# A nanobody against a Lentisphaerota antibiotic biosynthesis monooxygenase

The binder covered a compact patch on an antibiotic biosynthesis monooxygenase from Lentisphaerota: one face of a helix, the loop after it and the start of a strand. No version of this 119-residue nanobody was made or assayed, so all structures and outcomes here are computed.

Target sequence: MIYVLATSELNEGCKEKFLEIVKANVPKVLAEEGCIMYTPTVDFPSGLSAQKEVRANSVTFIEGWESMDHLMKHLQSAHMAEFRKNVNGMRKSSTMNVVTPA

Starting binder: QVQLQESGGGLVQAGGSLRLSCAASGYTDSGVIDAWYRQAPGKEREFVAAIYDDGSTWYADSVKGRFTISRDNAKNTVYLQMNSLKPEDTAVYYCAAFGYRSFPRKRYWGQGTQVTVSS

In silico complex, binder last:
Amino acid sequence: MIYVLATSELNEGCKEKFLEIVKANVPKVLAEEGCIMYTPTVDFPSGLSAQKEVRANSVTFIEGWESMDHLMKHLQSAHMAEFRKNVNGMRKSSTMNVVTPA
Amino acid sequence: QVQLQESGGGLVQAGGSLRLSCAASGYTDSGVIDAWYRQAPGKEREFVAAIYDDGSTWYADSVKGRFTISRDNAKNTVYLQMNSLKPEDTAVYYCAAFGYRSFPRKRYWGQGTQVTVSS
Repeated sequence: MIYVLATSELNEGCKEKFLEIVKANVPKVLAEEGCIMYTPTVDFPSGLSAQKEVRANSVTFIEGWESMDHLMKHLQSAHMAEFRKNVNGMRKSSTMNVVTPA
Repeated sequence: QVQLQESGGGLVQAGGSLRLSCAASGYTDSGVIDAWYRQAPGKEREFVAAIYDDGSTWYADSVKGRFTISRDNAKNTVYLQMNSLKPEDTAVYYCAAFGYRSFPRKRYWGQGTQVTVSS
């Protein structure tokens, strides 16, 4: 069981189009073997002091995969290659945390 | 426990139309993506169409303009209207539902319905 938290910081003005491309891709990811969860999210204005910033141009993917092999196949898939092509130039930076239950 | 049941498949001449239905039972999750996929013999399963809980829709390029996904919430049923059918649309069509906003998230698949488009 592998969970992934992947955050993309987007260039100004790109968020709406980025999310359209993401939503077109989500059903293709959900059809992958070993995909447990694949959810794009945006920051929620919680009001909690521990939430230092509500990041207006960030999208965080919350993912679940049965194994690291399934995650690797996902990253190498044709629809992910197409996704990366379609969002080219929209992302300023990205981070990824790959985690497993303690 | 969620069960998905497809119906409406069959044999149709090229240029014809079919409407597939996917009835859901036992589903209590909110924030669902409903979708159709298809698999031809010897091919990988491919995405056809999806409808989000907000009603937005997405289509594969190969079916855009010919196929329409819709949902009747009162009947807990998702439809795929297939117009201008081509021999390359021949496949087993699967409906799927994905819990989108709750945890743990689950995917549910129907058993499939055969669509055959004759030339």

Numbering is sequential along each chain and follows no antibody scheme. At the start, the binder's CDR2 residues A50, Y52 and W58 lay along the target helix between E20 and P27. Its framework residues Y37, F47 and W109 covered target P27, K28 and A31, while CDR3 reached across the helix end to the loop and strand.

## The helix face and CDR2

Step 1 applied Y52->L to CDR2, and predicted binding went down. The tyrosine had rested against target K23 and hydrogen-bonded to its backbone. Leucine has no hydroxyl for that bond, a possible cause, although the variant could not be placed reliably on the target.

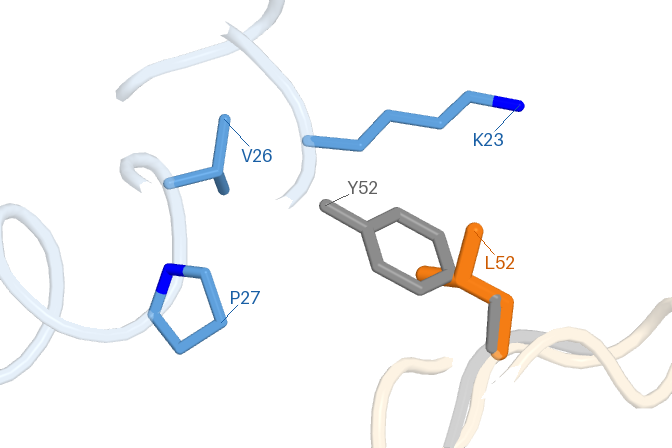
Y52->L overlaid on the earlier pose, with the old side chain in gray, the new one in orange and target K23, V26 and P27 in blue. The close-ups each come from a single predicted structure, whose polar contacts are dashed; the description keeps to bonds found in a majority of the models.

## The helix end, loop and strand

In step 2, introducing R107->W in CDR3 lowered modelled binding. The arginine had lain against target L30 and hydrogen-bonded to the backbone of L30, E32 and C35. Backbone carbonyls are often left exposed where a helix ends, and a rigid indole may be poorly shaped to reach them. No dependable pose emerged to check this.

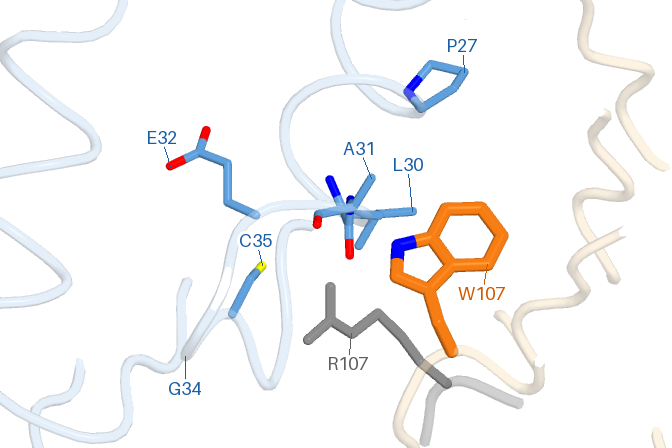
R107->W beside target L30, A31, E32 and C35.

Step 3 was Y100->P, also in CDR3, which per the model probably lowered affinity. The tyrosine had only grazed target P40, so lost contact explained little. Proline restricts the backbone and may have reshaped the loop, but the variant's placement was uncertain.

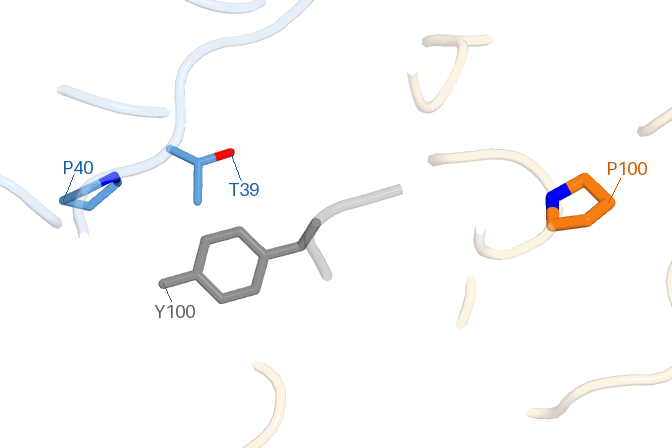
Y100->P overlaid on the earlier pose, near target T39 and P40.

Step 4 tried R107->Q, which was predicted to come out ahead of the current lead, still the starting binder. Glutamine gave up the arginine's backbone hydrogen bonds and merely brushed target L30 and C35, while binder R105 gained contact with L30. The smaller side chain may have let CDR3 settle more comfortably. R107->Q was carried forward.

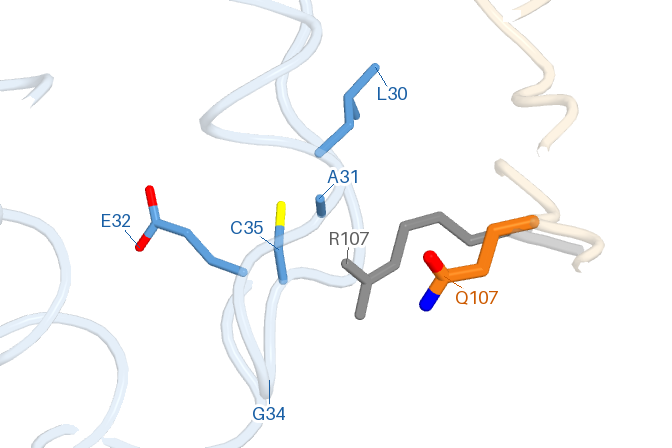
R107->Q beside target L30, E32 and C35.

## Around target K23

Relative to the current lead, Y52->D in step 5 seemed to strongly disfavor complex formation in the model. The tyrosine's packing and backbone bond at target K23 gave way to an uncertain pose. An acid might seem a natural partner for lysine, but aspartate has neither the ring's surface nor its reach.

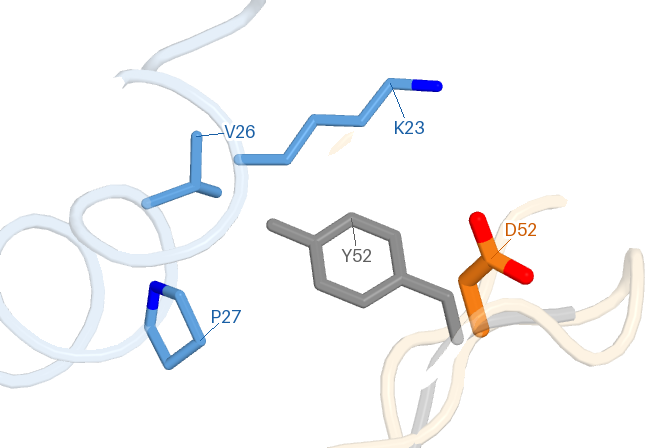
Y52->D near target K23, V26 and P27.

Bearing Y52->L in step 6, now alongside Q107, the binder was predicted to bind far less strongly than the current lead. Once more, no reliable pose remained without the tyrosine on target K23, suggesting that hydrophobic bulk alone could not replace it.

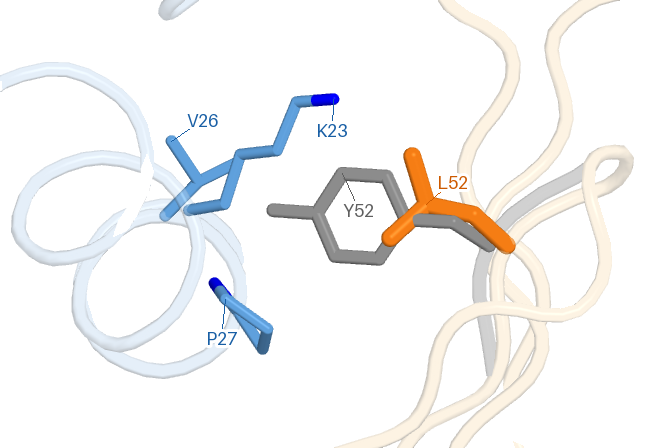
Y52->L superposed on the earlier pose, with target K23, V26 and P27.

When step 7 applied Y52->T, computed binding fell sharply, and the binder's position was unresolved. Threonine kept a hydroxyl but held it close to the main chain, probably too far from the backbone of target K23 to reproduce the tyrosine's bond.

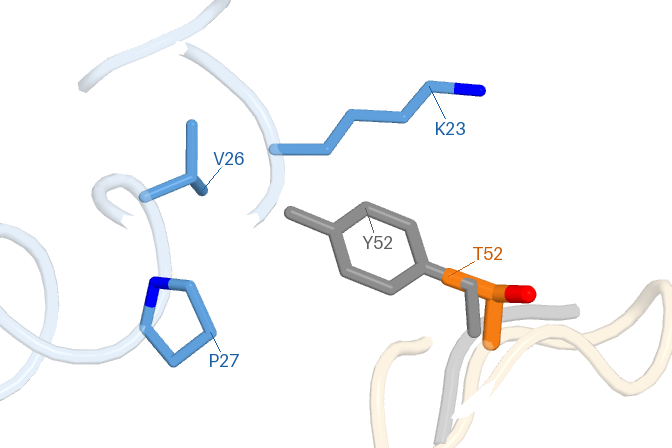
Y52->T overlaid on the earlier pose, near target K23, V26 and P27.

## The strand at target M37

Introducing F103->L in CDR3 in step 8 left predicted binding about the same. The phenylalanine had leaned on target M37, whereas leucine made no lasting contact. Binder Q107 gained a hydrogen bond to the backbone of target L30, and binder R105 lost its contact with that residue. Either these shifts balanced or the ring had contributed little. The current lead kept F103.

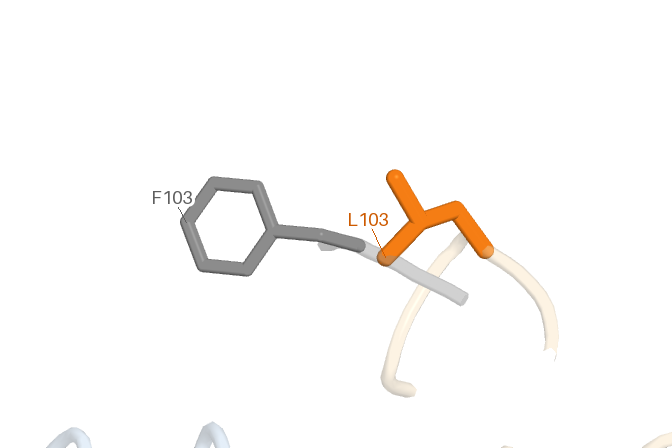
F103->L with the old binder laid onto the new pose, and no target residue near enough to draw.

## The helix from target E20 to A24

Per the model, Y52->R in step 9 probably lowered affinity by a wide margin. No trustworthy pose replaced the tyrosine's contacts with target K23. Arginine is long and can donate hydrogen bonds, but it would bring a positive charge near the lysine and lacks the aromatic ring.

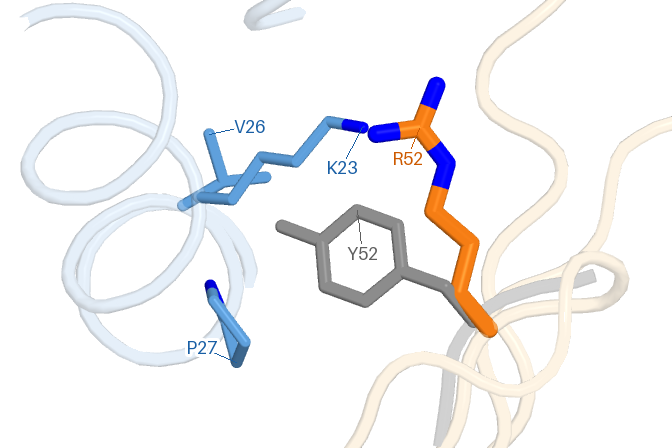
Y52->R superposed on the earlier pose, beside target K23, V26 and P27.

Step 10 tried W58->N in CDR2, which was predicted to fall behind the current lead. Tryptophan had spread over target E20, K23 and A24, but asparagine reached only A24. Binder S56 gained a hydrogen bond to target K23, apparently too little to make up for the uncovered helix surface.

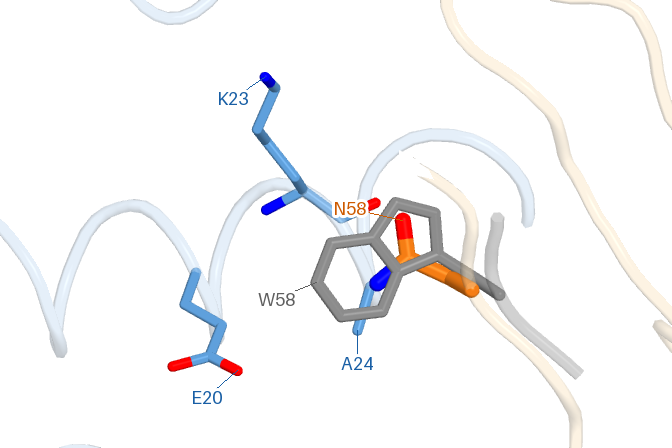
W58->N facing target E20, K23 and A24.

## The loop at target C35

In step 11, Q107->F appeared in the model to disfavor the complex heavily relative to the current lead. Where glutamine had skimmed target L30 and C35, phenylalanine packed against both and against I36, while binder R105 lost its contact with L30. The added packing probably came at a price, since a nonpolar ring would cover backbone groups without offering them hydrogen bonds.

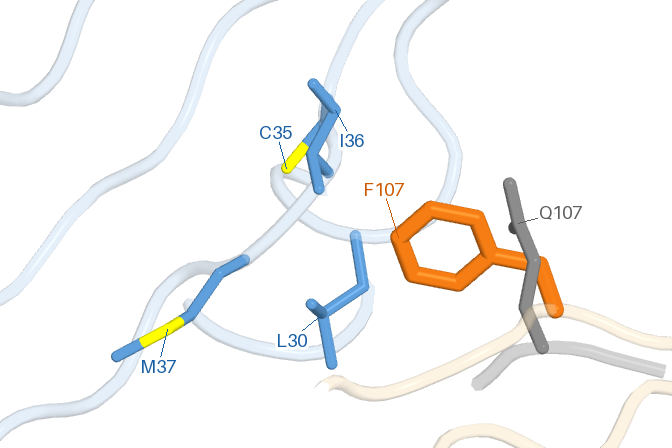
Q107->F among target L30, C35, I36 and M37.

## CDR2 over target E20 and K23

Bearing W58->Y in step 12, the binder was predicted to bind more strongly than the current lead. Tyrosine kept the tryptophan's packing on target K23 and A24 and made a hydrogen bond to E20. Elsewhere, binder S56 bonded to target K23, and binder Y100 settled against target T39. Read alongside the asparagine variant, this suggested that the site favored a ring to cover the helix, with a polar tip for the glutamate. W58->Y joined Q107 in the current lead.

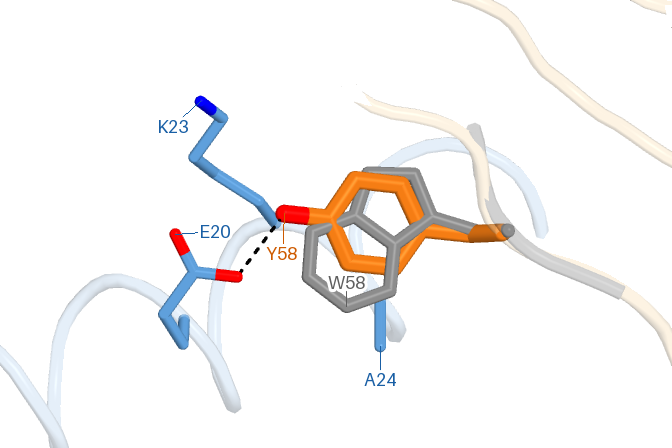
W58->Y facing target E20, K23 and A24.

With Y52->E applied in step 13, predicted binding dropped steeply. Glutamate reaches farther than aspartate, yet it too left the pose in doubt. Any attraction to target K23 seemed a poor substitute for the tyrosine's packing and backbone bond.

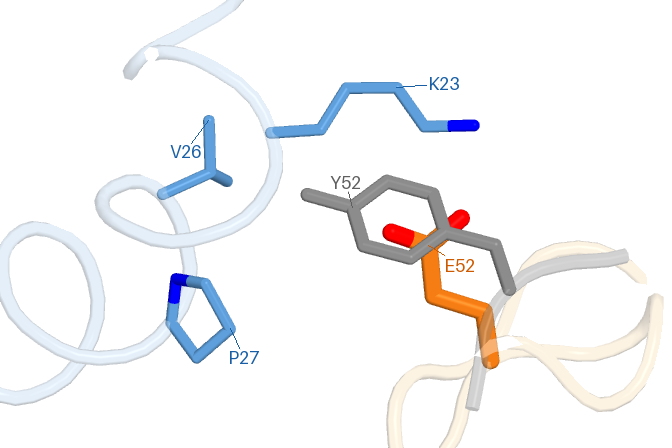
Y52->E near target K23, V26 and P27.

Introducing Y52->G in step 14 greatly lowered modelled binding. Glycine removed the whole side chain that had held target K23 and may also have loosened CDR2. The complex had no well-defined arrangement.

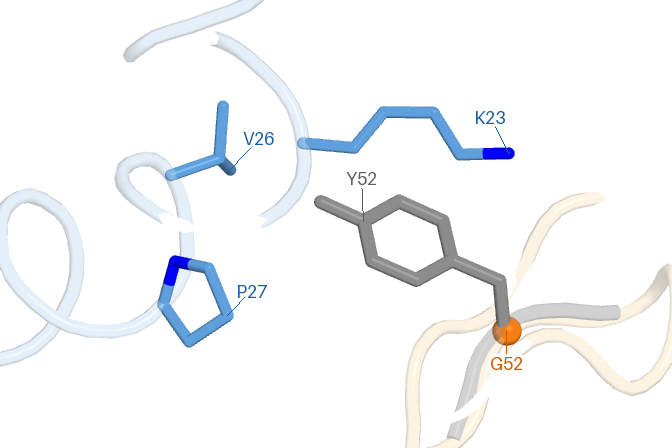
Y52->G overlaid on the earlier pose, with target K23, V26 and P27.

Step 15 was S56->W in CDR2, which by the model's estimate probably cut affinity severely. The serine's hydrogen bond to target K23 was exchanged for packing on E20, K23 and A24, the patch that binder Y58 already occupied. Y58 lost its bond to E20 and its contact with K23, suggesting that the rings competed for space. Farther away, binder Y100 left target T39, and binder F98 gained contact with target A31.

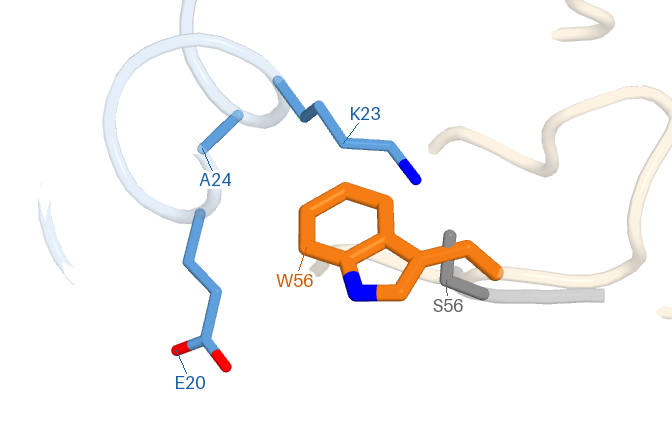
S56->W beside target E20, K23 and A24.

## The backbone from target L30 to C35

Step 16 tried Q107->K, which was predicted to come out ahead of the current lead. In place of glutamine's glancing contacts, lysine hydrogen-bonded to the backbone of target L30, E32 and C35. Binder S56 lost its bond to target K23, and binder Y100 its contact with target T39.

Arginine had reached the same backbone yet ranked below glutamine, so those bonds alone did not explain the order. Lysine's compact charged tip may have fitted among the carbonyls more easily than a broad guanidinium group. Q107->K was carried forward with Y58.

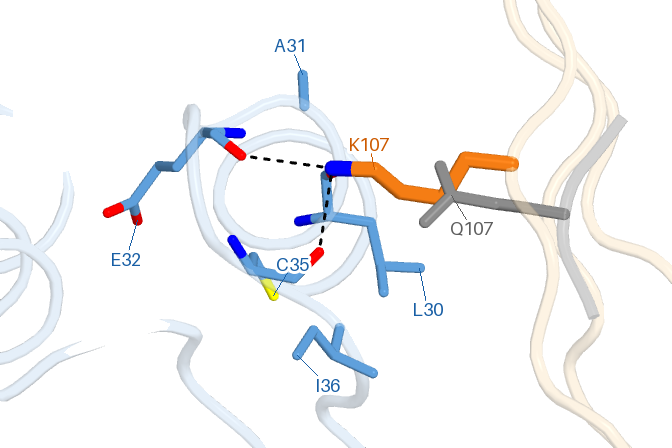
Q107->K beside target L30, A31, E32 and C35.

## Binder position 52 and the helix

Relative to the current lead, Y52->L in step 17 seemed to disfavor the modelled complex. Here leucine stayed against target K23 but lacked the tyrosine's backbone hydrogen bond, while binder Y100 gained contact with target V26. This suggested that touching K23 was not enough without the ring and its hydroxyl. Y52 was retained.

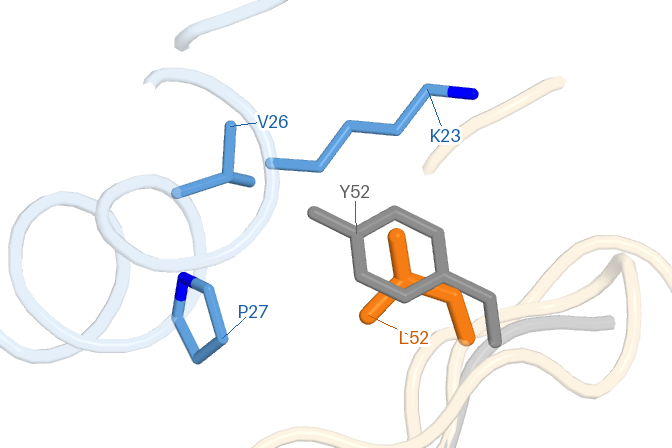
Y52->L near target K23, V26 and P27.

## The whole interface

The best design overall differed from the start by W58->Y and R107->K, the latter reached by way of glutamine. Its predicted binding ranked far above that of the starting binder.

Final binder: QVQLQESGGGLVQAGGSLRLSCAASGYTDSGVIDAWYRQAPGKEREFVAAIYDDGSTYYADSVKGRFTISRDNAKNTVYLQMNSLKPEDTAVYYCAAFGYRSFPRKKYWGQGTQVTVSS

Its interface was modelled with confidence. It also showed a salt bridge from binder D54 to target K23 and a hydrogen bond from binder R45 to the backbone of target A31, although neither binder residue had been mutated.

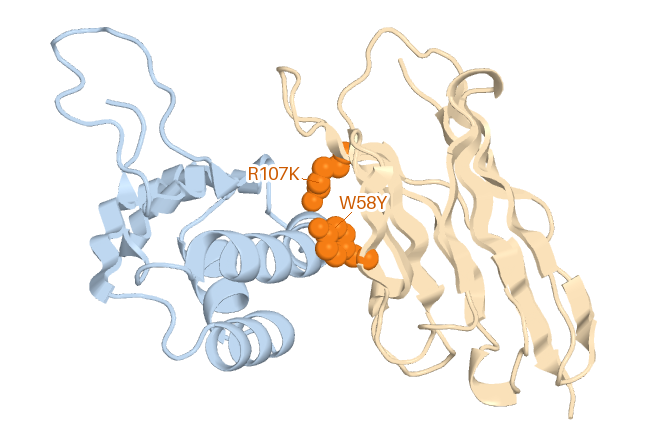
The final complex, with the target in pale blue, the binder in pale orange and the side chains that differ from the start as orange spheres.

On this target's helix, the predictions favored tyrosines at binder positions 52 and 58. Y52 lay on target K23 and bonded to its backbone, and it outranked every replacement tried, whether small, aliphatic or charged. Y58 covered target K23 and A24 while bonding to E20. At position 107, they favored a slender, flexible hydrogen-bond donor, best of all lysine, directed at the backbone of target L30, E32 and C35.

Between these sites, binder Y37, F47, A50, F98 and W109 formed a largely aromatic surface over target P27, K28, L30 and A31, though no step probed them. Position 103 tolerated leucine. The predictions argued against aromatic rings at 107, proline at 100, a short side chain such as asparagine at 58, and a bulky residue at 56 that would crowd Y58.